# Fitting a minibinder to a thiol:disulfide interchange protein

A cysteine, the first of a closely spaced pair, sits in a loop at the binding site of this target, a thiol:disulfide interchange protein from Pseudomonadota. The surrounding loops and helices offer a mix of aromatic, polar and charged side chains. All structures and outcomes here are computed rather than measured, so any effect on binding may prove mistaken.

Target sequence: MIKQLYKFGGLALLLSLLSLPASAQPSRFVAGTHYTELPQAVRTNDASKVEVLEVFWYGCGHCFRFQPIVDAWAEDLPDYVDYQRFPAIWNDLMAVHAQAFYTAENLGVVDKVHAPIFDAINVQRNRLQNERQLATLFAQHGVSEEDFSTAFNSFQVKTQVNQAQRKMQDYQIRSTPNVIVNGKYLIATNEAVQTQEQMLEVVDFLVAREQAAL

Starting minibinder, 67 residues: DEPVSFEEALRLFLEEFAKELEKAPKLNDVKGQSIGLVLPFDDGYWFFAMYDGDDDEFSLEIKRRDR

The two are predicted to dock like this:
């Protein structure tokens, strides 16, 4: 197609139109305004898909309000989207909550305890700040205290928490909630992205762009 | 070029954290904000800071992070 066109006096015009960089056309969302481009791409879990990483903390009120919004968004995701959760860690309490998250993941019970943990902290004002308090909550959802304690204190969960702490810097996480698309783009609310629904509009735009580049 | 002193590293860290806090007033709801920063310092030590908008509390931790 292209080779045939450049034999005419209009070839330079057609090549200019076909070769225009994406930056020469208006974009709905702009780097530095609606999302941040990370200085180095972070390796994703499955390179054949577009990873969408929800960064949260169970004690974060904005994260709690985000749950129904992000859950609705996640209901009908295409197969090429790899939706994952990431527990942010800036202190010891957050590390304990991340440990609880990875415990739930390794036990296959995230779907049973994720919302209850958010509710306990944000509605019931139970901070779930130690193993005993978390074990009690997990027991209410079908996880024996022995199974919880074994997983919670496992080397695997401790390794996952340590890896999450290191990734906080790689992802340049500065607030919760936020979303990381494909290990490359960070989306959070700001003056240009004023609602959590708008955050997910930016996410959808970046997912489509990343999918087209696969 | 030269290793940054602990005092200078702490000052730079706190300046960066202050910049993140200044962004917080641009959000519509200060309650429920979790704002934080983690940066490495010398020989496996790391600075952690967080503002918990729900409880109106700050934390600062300096911890060794080994594998």
């Amino acid at each position: 197609m292209i080779k045939q066109l450049y034999k005419f006096g209009g070839l330079a015009l057609l090549l200019s139109l076909l070769s225009l960089p994406a930056s020469a056309q208006p974009s709905r969302f702009v780097a530095g305004t609606h999302y941040t481009e990370l200085p180095q791409a972070v390796r994703t879990n499955d390179a054949s898909k577009v990873e969408v990483l929800e960064v949260f903390w169970y004690g974060c009120g904005h994260c709690f309000r985000f749950q129904p919004i992000v859950d609705a968004w996640a209901e009908d995701l295409p197969d090429y989207v790899d939706y994952q959760r990431f527990p942010a860690i800036w202190n010891d309490l957050m590390a304990v909550h991340a440990q609880a998250f990875y415990t739930a993941e390794n036990l296959g019970v995230v779907d049973k305890v994720h919302a209850p943990i958010f509710d306990a902290i944000n509605v019931q004002r139970n901070r779930l700040q130690n193993e005993r308090q978390l074990a009690t909550l997990f027991a209410q959802h079908g996880v024996s205290e022995e199974d919880f304690s074994t997983a919670f204190n496992s080397f695997q969960v401790k390794t996952q928490v340590n890896q999450a702490q290191r990734k906080m810097q790689d992802y340049q996480i500065r607030s919760t909630p936020n979303v990381i698309v494909n290990g490359k783009y960070l989306i959070a609310t700001n003056e240009a992205v004023q609602t959590q629904e708008q955050m997910l509009e930016v996410v959808d735009f970046l997912v489509a762009r990343e999918q087209a580049a696969l | 070029d030269e290793p940054v002193s602990f005092e200078e590293a702490l000052r730079l860290f706190l300046e960066e954290f202050a910049k993140e806090l200044e962004k917080a007033p641009k959000l519509n709801d200060v309650k429920g904000q979790s704002i934080g920063l983690v940066l490495p310092f010398d020989d496996g030590y790391w600075f952690f800071a967080m503002y918990d908008g729900d409880d109106d509390e700050f934390s600062l931790e300096i911890k060794r992070r080994d594998r």

The binder's first strand makes backbone hydrogen bonds with target Arg174 and Thr176, its second lies against target Trp57, Trp90 and Met94, and its third meets target Asn91 and Asp92. Each step mutates the best binder so far, called the reference, and is compared with it.

## 1. Aspartate 29 to threonine

What happens when aspartate 29, in a binder loop, changes to threonine?

Computed binding goes down sharply, and the mutation is dropped. Asp29 only grazes target His62 and Arg65, yet the threonine variant cannot be placed reliably on the target. A negative charge near that arginine may help, but such light contact does not explain so large a loss.

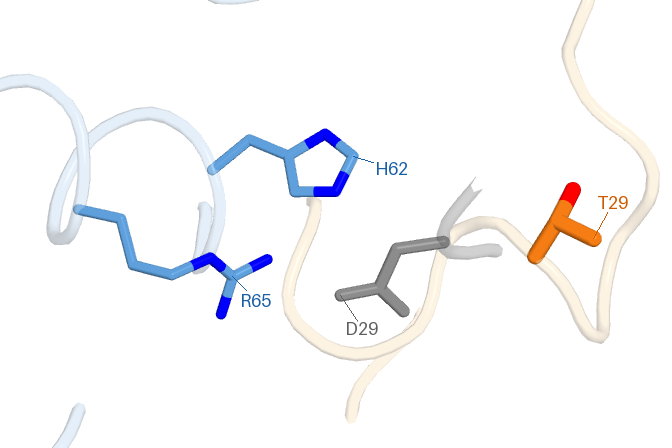
Aspartate 29 (gray) to threonine (orange) near target His62 and Arg65 (blue), with the variant laid onto the reference pose. These views use one predicted model apiece and draw its polar contacts as dashes; some don't hold up in repeat predictions, and the text doesn't count them.

## 2. Serine 59 to asparagine

How does the third strand respond to changing serine 59 to asparagine?

The modelled interaction gets much weaker, so serine stays. Ser59 hydrogen-bonds to target Asn91, whereas the variant has no dependable binding arrangement. Asparagine can also form hydrogen bonds, but its larger amide may not fit where a short hydroxyl does.

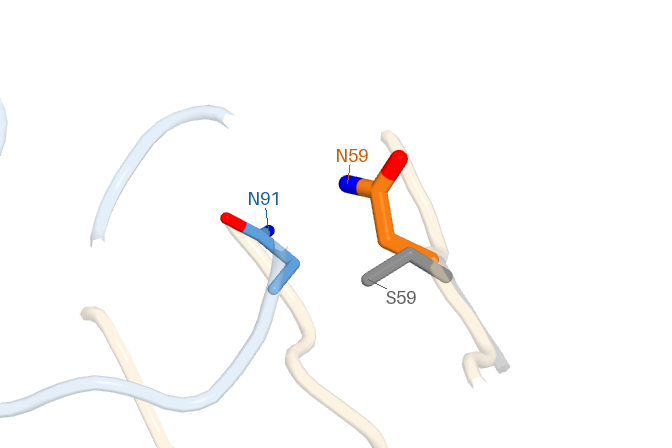
Serine 59 to asparagine beside target Asn91, overlaid on the reference pose.

## 3. Aspartate 55 to arginine

What does reversing a loop charge, aspartate 55 to arginine, do?

It is predicted to boost binding, and the variant becomes the reference. Asp55 forms a salt bridge with target Arg127. Arg55 instead hydrogen-bonds to the backbone of target Gly59, while binder Leu27 gains contact with target Asn190. These gains apparently outweigh both the lost bridge and the positive charge now close to target Arg125 and Arg127.

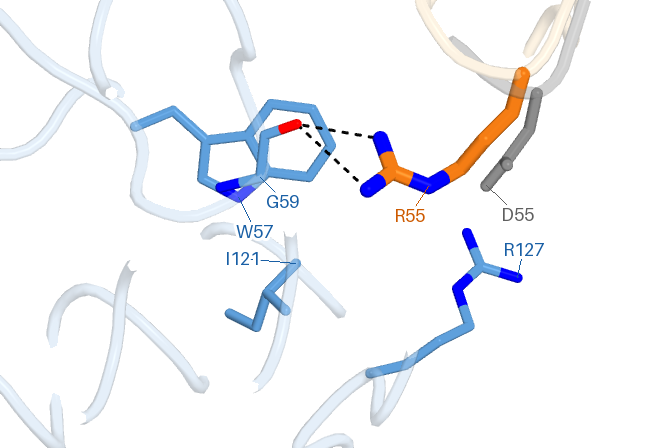
Aspartate 55 to arginine, with target Trp57, Gly59, Ile121 and Arg127.

## 4. Aspartate 54 to leucine

Next door in the loop, how does aspartate 54 to leucine fare?

The variant is far inferior by the score and is set aside. Asp54 accepts a hydrogen bond from the backbone of target Gly61. Leucine's side chain cannot do this and merely brushes target Gly59, Ile121 and Asn122, so a polar anchor seems to be lost with little packing in return.

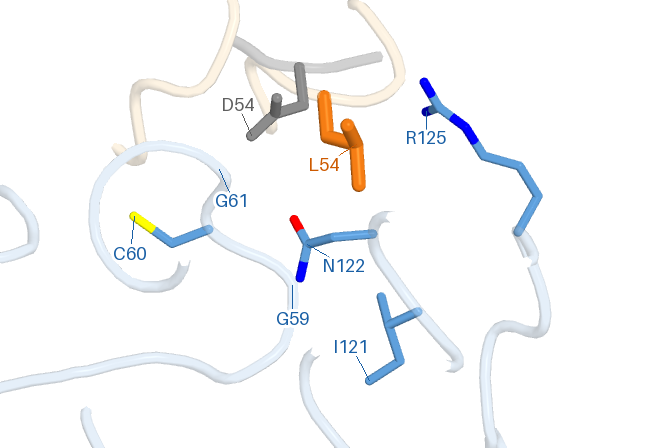
Aspartate 54 to leucine, with target Gly59, Gly61, Ile121 and Asn122.

## 5. Leucine 27 to tyrosine

What is the effect of leucine 27 to tyrosine in the binder's helix?

Computed binding stays about level, and the reference keeps leucine. Leu27 rests against target Asn190, and tyrosine extends that contact to Glu191. Touching more of this polar loop brings no evident advantage.

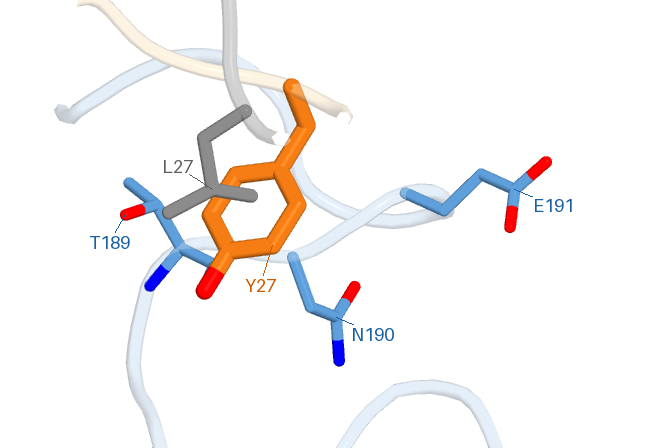
Leucine 27 to tyrosine beside target Thr189, Asn190 and Glu191.

## 6. Leucine 37 to tryptophan, glutamate 61 to tyrosine

What follows from pairing leucine 37 to tryptophan, in the first strand, with glutamate 61 to tyrosine, in the third?

Together they are predicted to diminish binding greatly, and neither is kept. In the reference, Leu37 lies against target Arg174. Binder Glu61 touches target Asn91 and hydrogen-bonds to the backbone of Asp92, despite that residue's like charge. The variant's position is uncertain. Added bulk or the lost hydrogen bond could be responsible, but the two mutations cannot be judged separately.

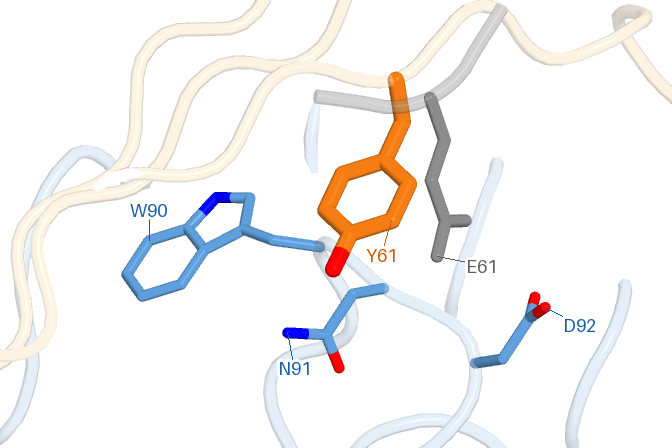
Glutamate 61 to tyrosine, with target Trp90, Asn91 and Asp92.

## 7. Glycine 36 to glutamine

How does the first strand take the change of glycine 36 to glutamine?

The modelled interaction gets far weaker, leaving the reference unchanged. Gly36 makes a backbone-to-backbone hydrogen bond with target Arg174, and with glutamine no trustworthy complex emerges. Since glutamine has the same backbone groups, the likely trouble is a side chain where the chains approach closely.

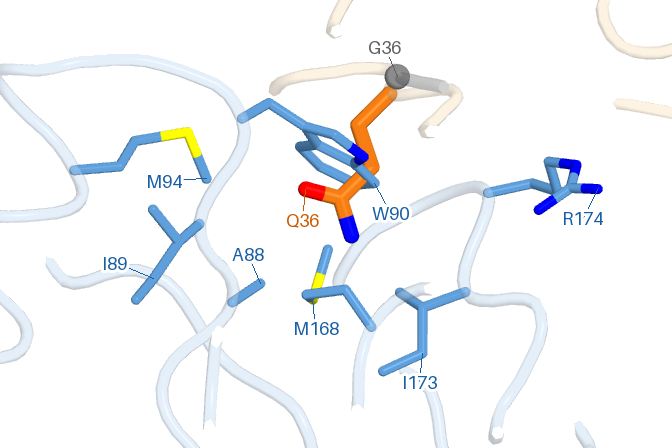
Glycine 36 to glutamine, overlaid on the reference pose, with target Trp90, Met94, Met168 and Arg174.

## 8. Aspartate 54 to histidine

Does a polar ring in the loop, from aspartate 54 to histidine, make a difference?

Computed binding goes down steeply, and aspartate remains. The reference has its hydrogen bond to the backbone of target Gly61, while the variant finds no convincing placement. Histidine and leucine both lack a compact carboxylate, which suggests that this group particularly suits the target's backbone here.

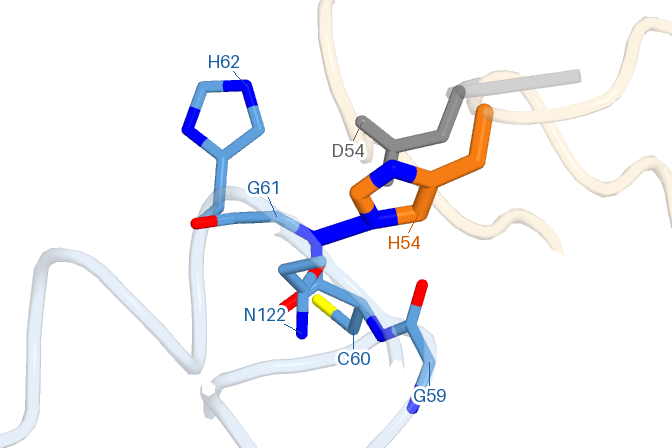
Aspartate 54 to histidine, with target Gly59, Cys60, Gly61 and His62.

## 9. Arginine 65 to leucine

What comes of changing the binder's arginine 65 to leucine, just past the third strand?

This variant is superior by the score and takes over as the reference. Binder Arg65 leans on target Gln165, and leucine contacts both Gln165 and Arg166. Binder Trp46 also gains contact with target Arg166, as does binder Glu61 with target Asp92. Removing a positive charge near Arg166 plausibly lets the surfaces settle closer.

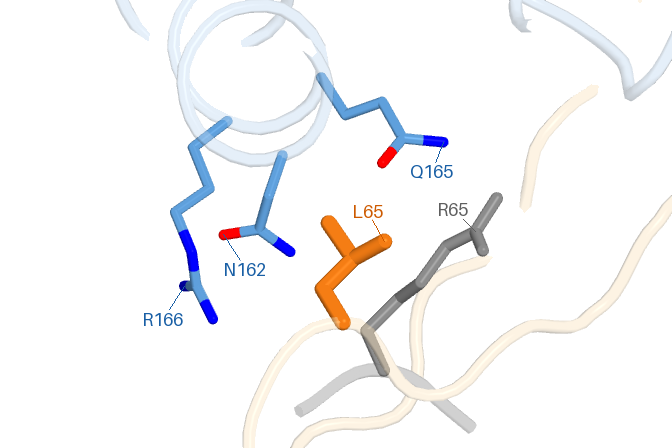
Arginine 65 to leucine beside target Asn162, Gln165 and Arg166.

## 10. Glycine 36 to valine

Valine is common in strands, so how does glycine 36 to valine compare?

It is predicted to diminish binding severely and is discarded. Gly36 pairs with the backbone of target Arg174, but the valine variant cannot be positioned with any certainty. A lack of room probably matters more than valine's preference for strands.

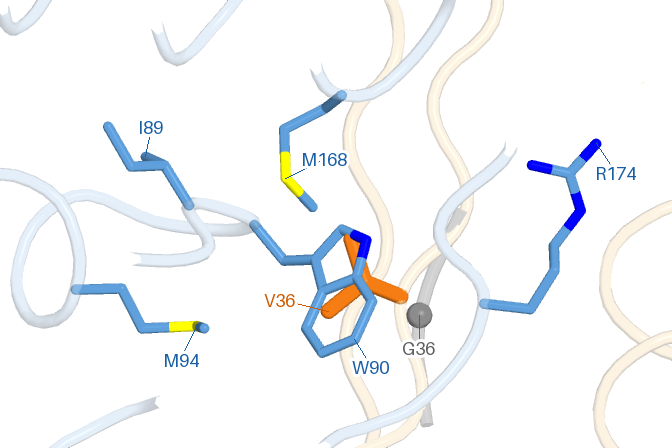
Glycine 36 to valine, overlaid on the reference pose, with target Trp90, Met94, Met168 and Arg174.

## 11. Methionine 50 to isoleucine

What does a swap between hydrophobic residues, methionine 50 to isoleucine, do in the second strand?

The modelled interaction gets weaker, so methionine is retained. Met50 nestles against target Trp57, Trp90 and Met94. Isoleucine keeps these partners and adds Asn91, and binder Arg55 gains packing against target Gly59. However, binder Val38 loses contact with target Gln169, and binder Trp46 with target Arg166. Flexible methionine may adapt to this patch, whereas branched isoleucine may nudge the sheet away from the target's helix.

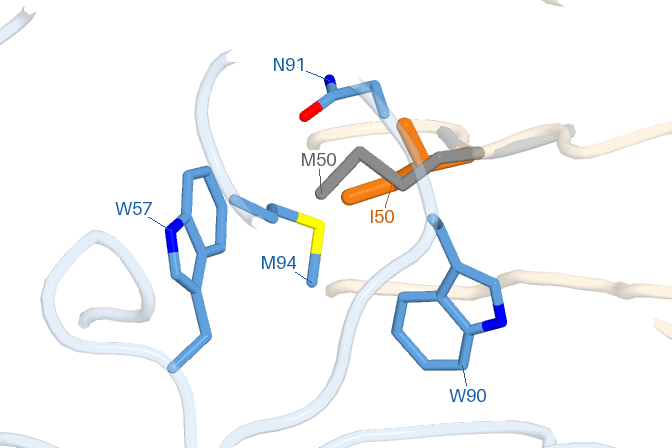
Methionine 50 to isoleucine among target Trp57, Trp90, Asn91 and Met94.

## 12. Glycine 36 to aspartate

What if the first strand gains a negative charge, through glycine 36 to aspartate?

Computed binding goes down a long way, and glycine stays. The backbone bond with target Arg174 gives way to a complex with no well-defined arrangement. Any attraction to that arginine seems unable to offset the crowding also inferred for glutamine and valine.

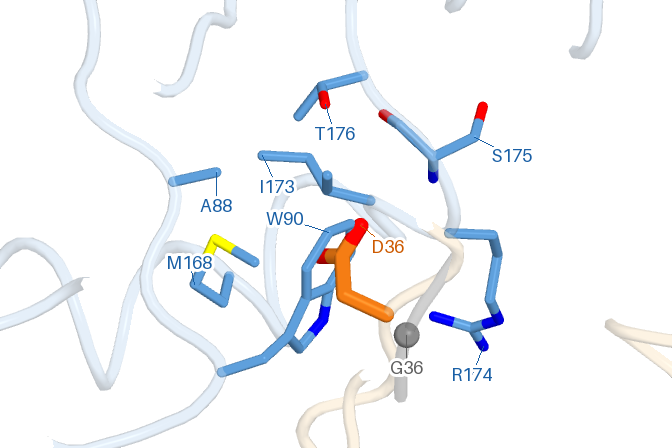
Glycine 36 to aspartate, overlaid on the reference pose, with target Trp90, Met168, Arg174 and Thr176.

## 13. Leucine 37 to alanine, aspartate 52 to threonine

How do leucine 37 to alanine and, in the second strand, aspartate 52 to threonine work out together?

The pair is markedly inferior by the score and is not carried forward. Alanine gives up leucine's contact with target Arg174 and only skims Trp90, while Thr52 sits against target Trp57 as aspartate does. Binder Lys31 loses its backbone hydrogen bond to target His62, although binder Arg55 gains packing against target Gly59. The smaller side chain at 37 is a plausible cause, but neither mutation is tested alone.

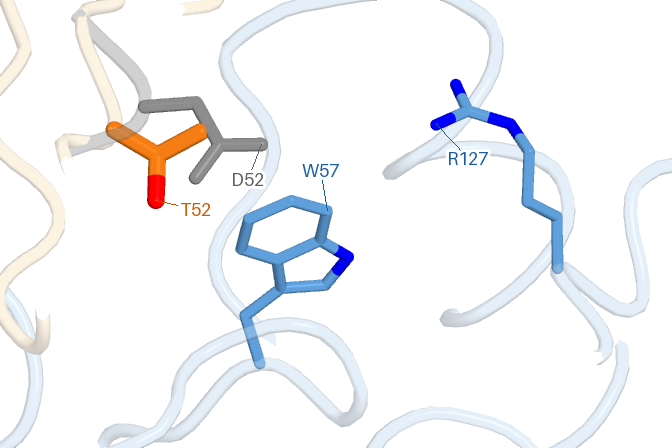
Aspartate 52 to threonine, with target Trp57 and Arg127.

## 14. Leucine 39 to asparagine

Further along the first strand, what results from leucine 39 to asparagine?

The modelled interaction gets much weaker, and the reference stands. Neither residue holds a consistent contact with the target, yet the binder shifts. Its Val38 leaves target Met168 and Gln169 for Trp90, and its Lys31 loses the backbone bond to target His62. New contacts, binder Phe48 against target Asn91 and a salt bridge from binder Asp54 to target Arg65, do not compensate. Leu39 may support the binder's own fold and so hold the strand in position.

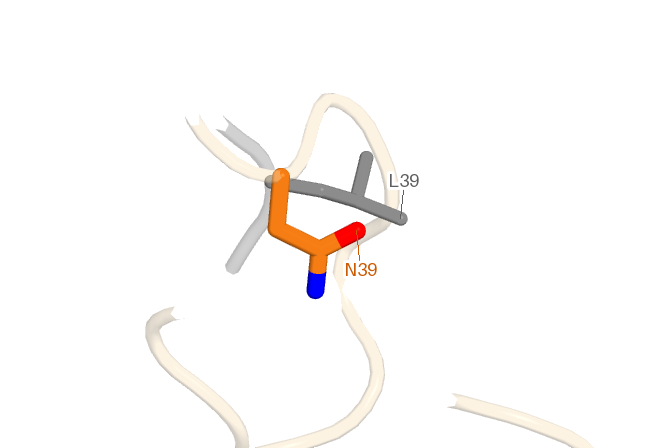
Leucine 39 to asparagine, with the reference binder laid onto the new pose and no target residue near enough to draw.

## 15. Leucine 37 to tyrosine, aspartate 66 to tryptophan

What happens when leucine 37 to tyrosine accompanies aspartate 66 to tryptophan in the binder's tail?

Computed binding goes up, and both mutations enter the reference. Tyr37 preserves the contact with target Arg174. Asp66 scarcely reaches target Asn162 and Arg166, whereas Trp66 lies against Asn162 and hydrogen-bonds to it through its own backbone. The gain comes despite binder Arg67 nearing the like charge of target Arg166 and binder Glu61 losing its packing against target Asp92. Aromatic rings can lie well against arginine and amide groups, so either mutation could contribute.

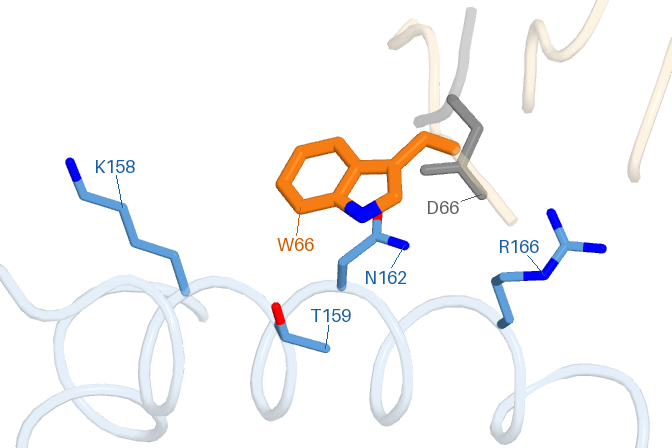
Aspartate 66 to tryptophan, with target Lys158, Thr159, Asn162 and Arg166.

## 16. Glycine 36 to tyrosine, arginine 55 to aspartate

How does the design fare with glycine 36 to tyrosine plus a reversion, arginine 55 to aspartate?

The combination is predicted to diminish binding heavily and is rejected. In the reference, Gly36 and Arg55 hydrogen-bond to the target backbone at Arg174 and Gly59 respectively, while the variant has no credible placement. Earlier steps count against both mutations, though their shares of this loss are unknown.

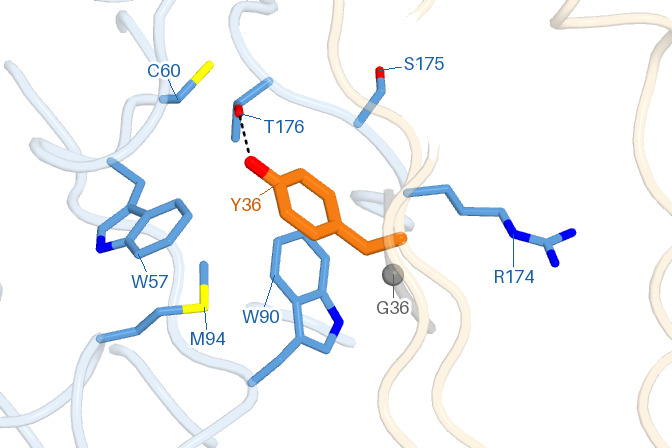
Glycine 36 to tyrosine, with target Trp57, Cys60, Trp90 and Arg174.

## 17. Glycine 36 to lysine

What does a long, flexible side chain do, in glycine 36 to lysine?

By the score this variant is far inferior, and glycine is kept. Gly36 bonds to the backbone of target Arg174, but with lysine the binder's position is unresolved. Neutral, hydrophobic, acidic and basic replacements all fare badly, pointing to space or backbone shape more than charge.

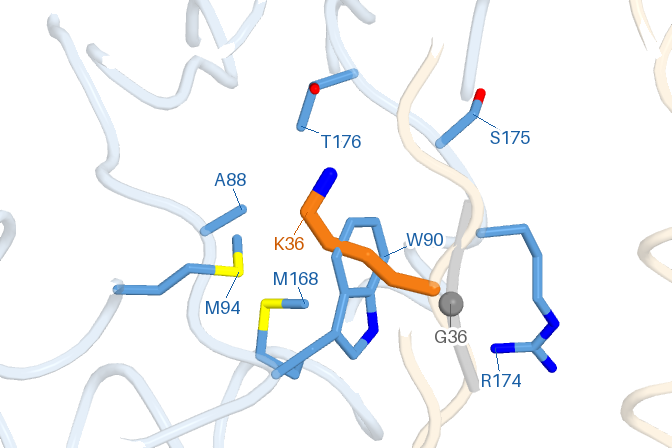
Glycine 36 to lysine, overlaid on the reference pose, with target Trp90, Met94, Met168 and Arg174.

## 18. Lysine 63 to asparagine

In the third strand, what is the effect of lysine 63 to asparagine?

Computed binding goes down substantially, so lysine remains. Its salt bridge with target Asp92 becomes a hydrogen bond from the shorter, neutral asparagine. Binder Leu27 also loses contact with target Asn190, and binder Glu57 loses a salt bridge with target Arg127. Binder Arg67 no longer sits near the like charge of target Arg166, but any relief is insufficient. The Lys63 charge pair may help seat the whole binder.

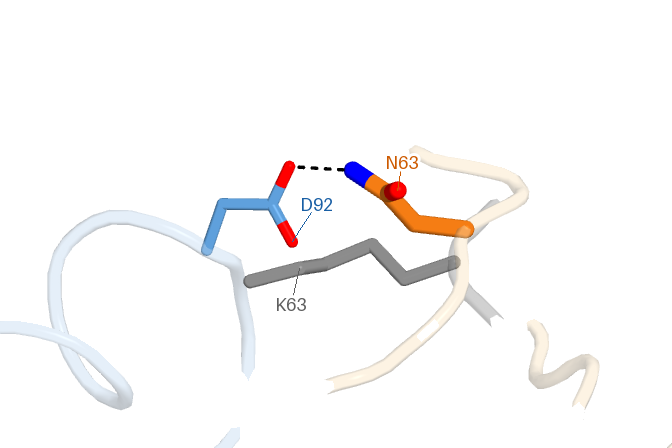
Lysine 63 to asparagine beside target Asp92, with the reference binder laid onto the new pose.

## What this target wants from a binder

The best design comes from step 15 and is far superior to the start by the score, with a confidently predicted interface. It carries leucine 37 to tyrosine, aspartate 55 to arginine, arginine 65 to leucine and aspartate 66 to tryptophan.

Final sequence: DEPVSFEEALRLFLEEFAKELEKAPKLNDVKGQSIGYVLPFDDGYWFFAMYDGDRDEFSLEIKRLWR

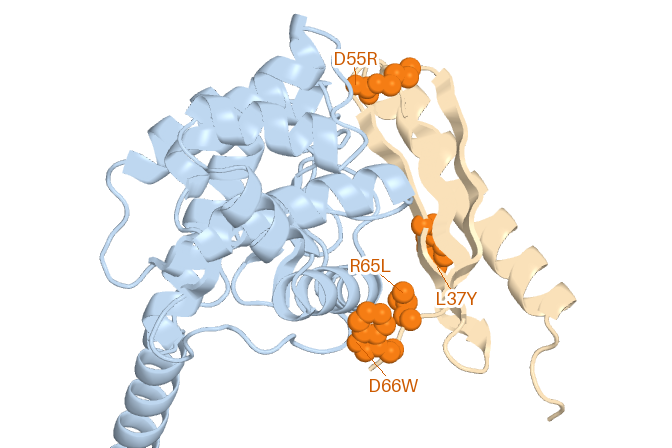
The whole final complex, with the target pale blue, the binder pale orange and side chains that differ from the start as orange spheres.

The predictions favor a strand whose Ser34 and Gly36 pair with the target backbone at Thr176 and Arg174, with no side chain at 36. Beside it they favor leucine or tyrosine at 37 against target Arg174, leucine at 39, and flexible methionine at 50 against target Trp57, Trp90 and Met94.

Around this center, the preferred polar residues are Asp54 and Arg55 for the target backbone at Gly61 and Gly59, small Ser59 for target Asn91, and positive Lys63 for target Asp92. Along the target helix bearing Asn162 and Gln165, the predictions favor hydrophobic Leu65 and, at least in company with Tyr37, aromatic Trp66.

They disfavor replacing Gly36, giving up the charges at 54 and 63, and assuming that residues with little target contact, such as Asp29 and Leu39, are free to change.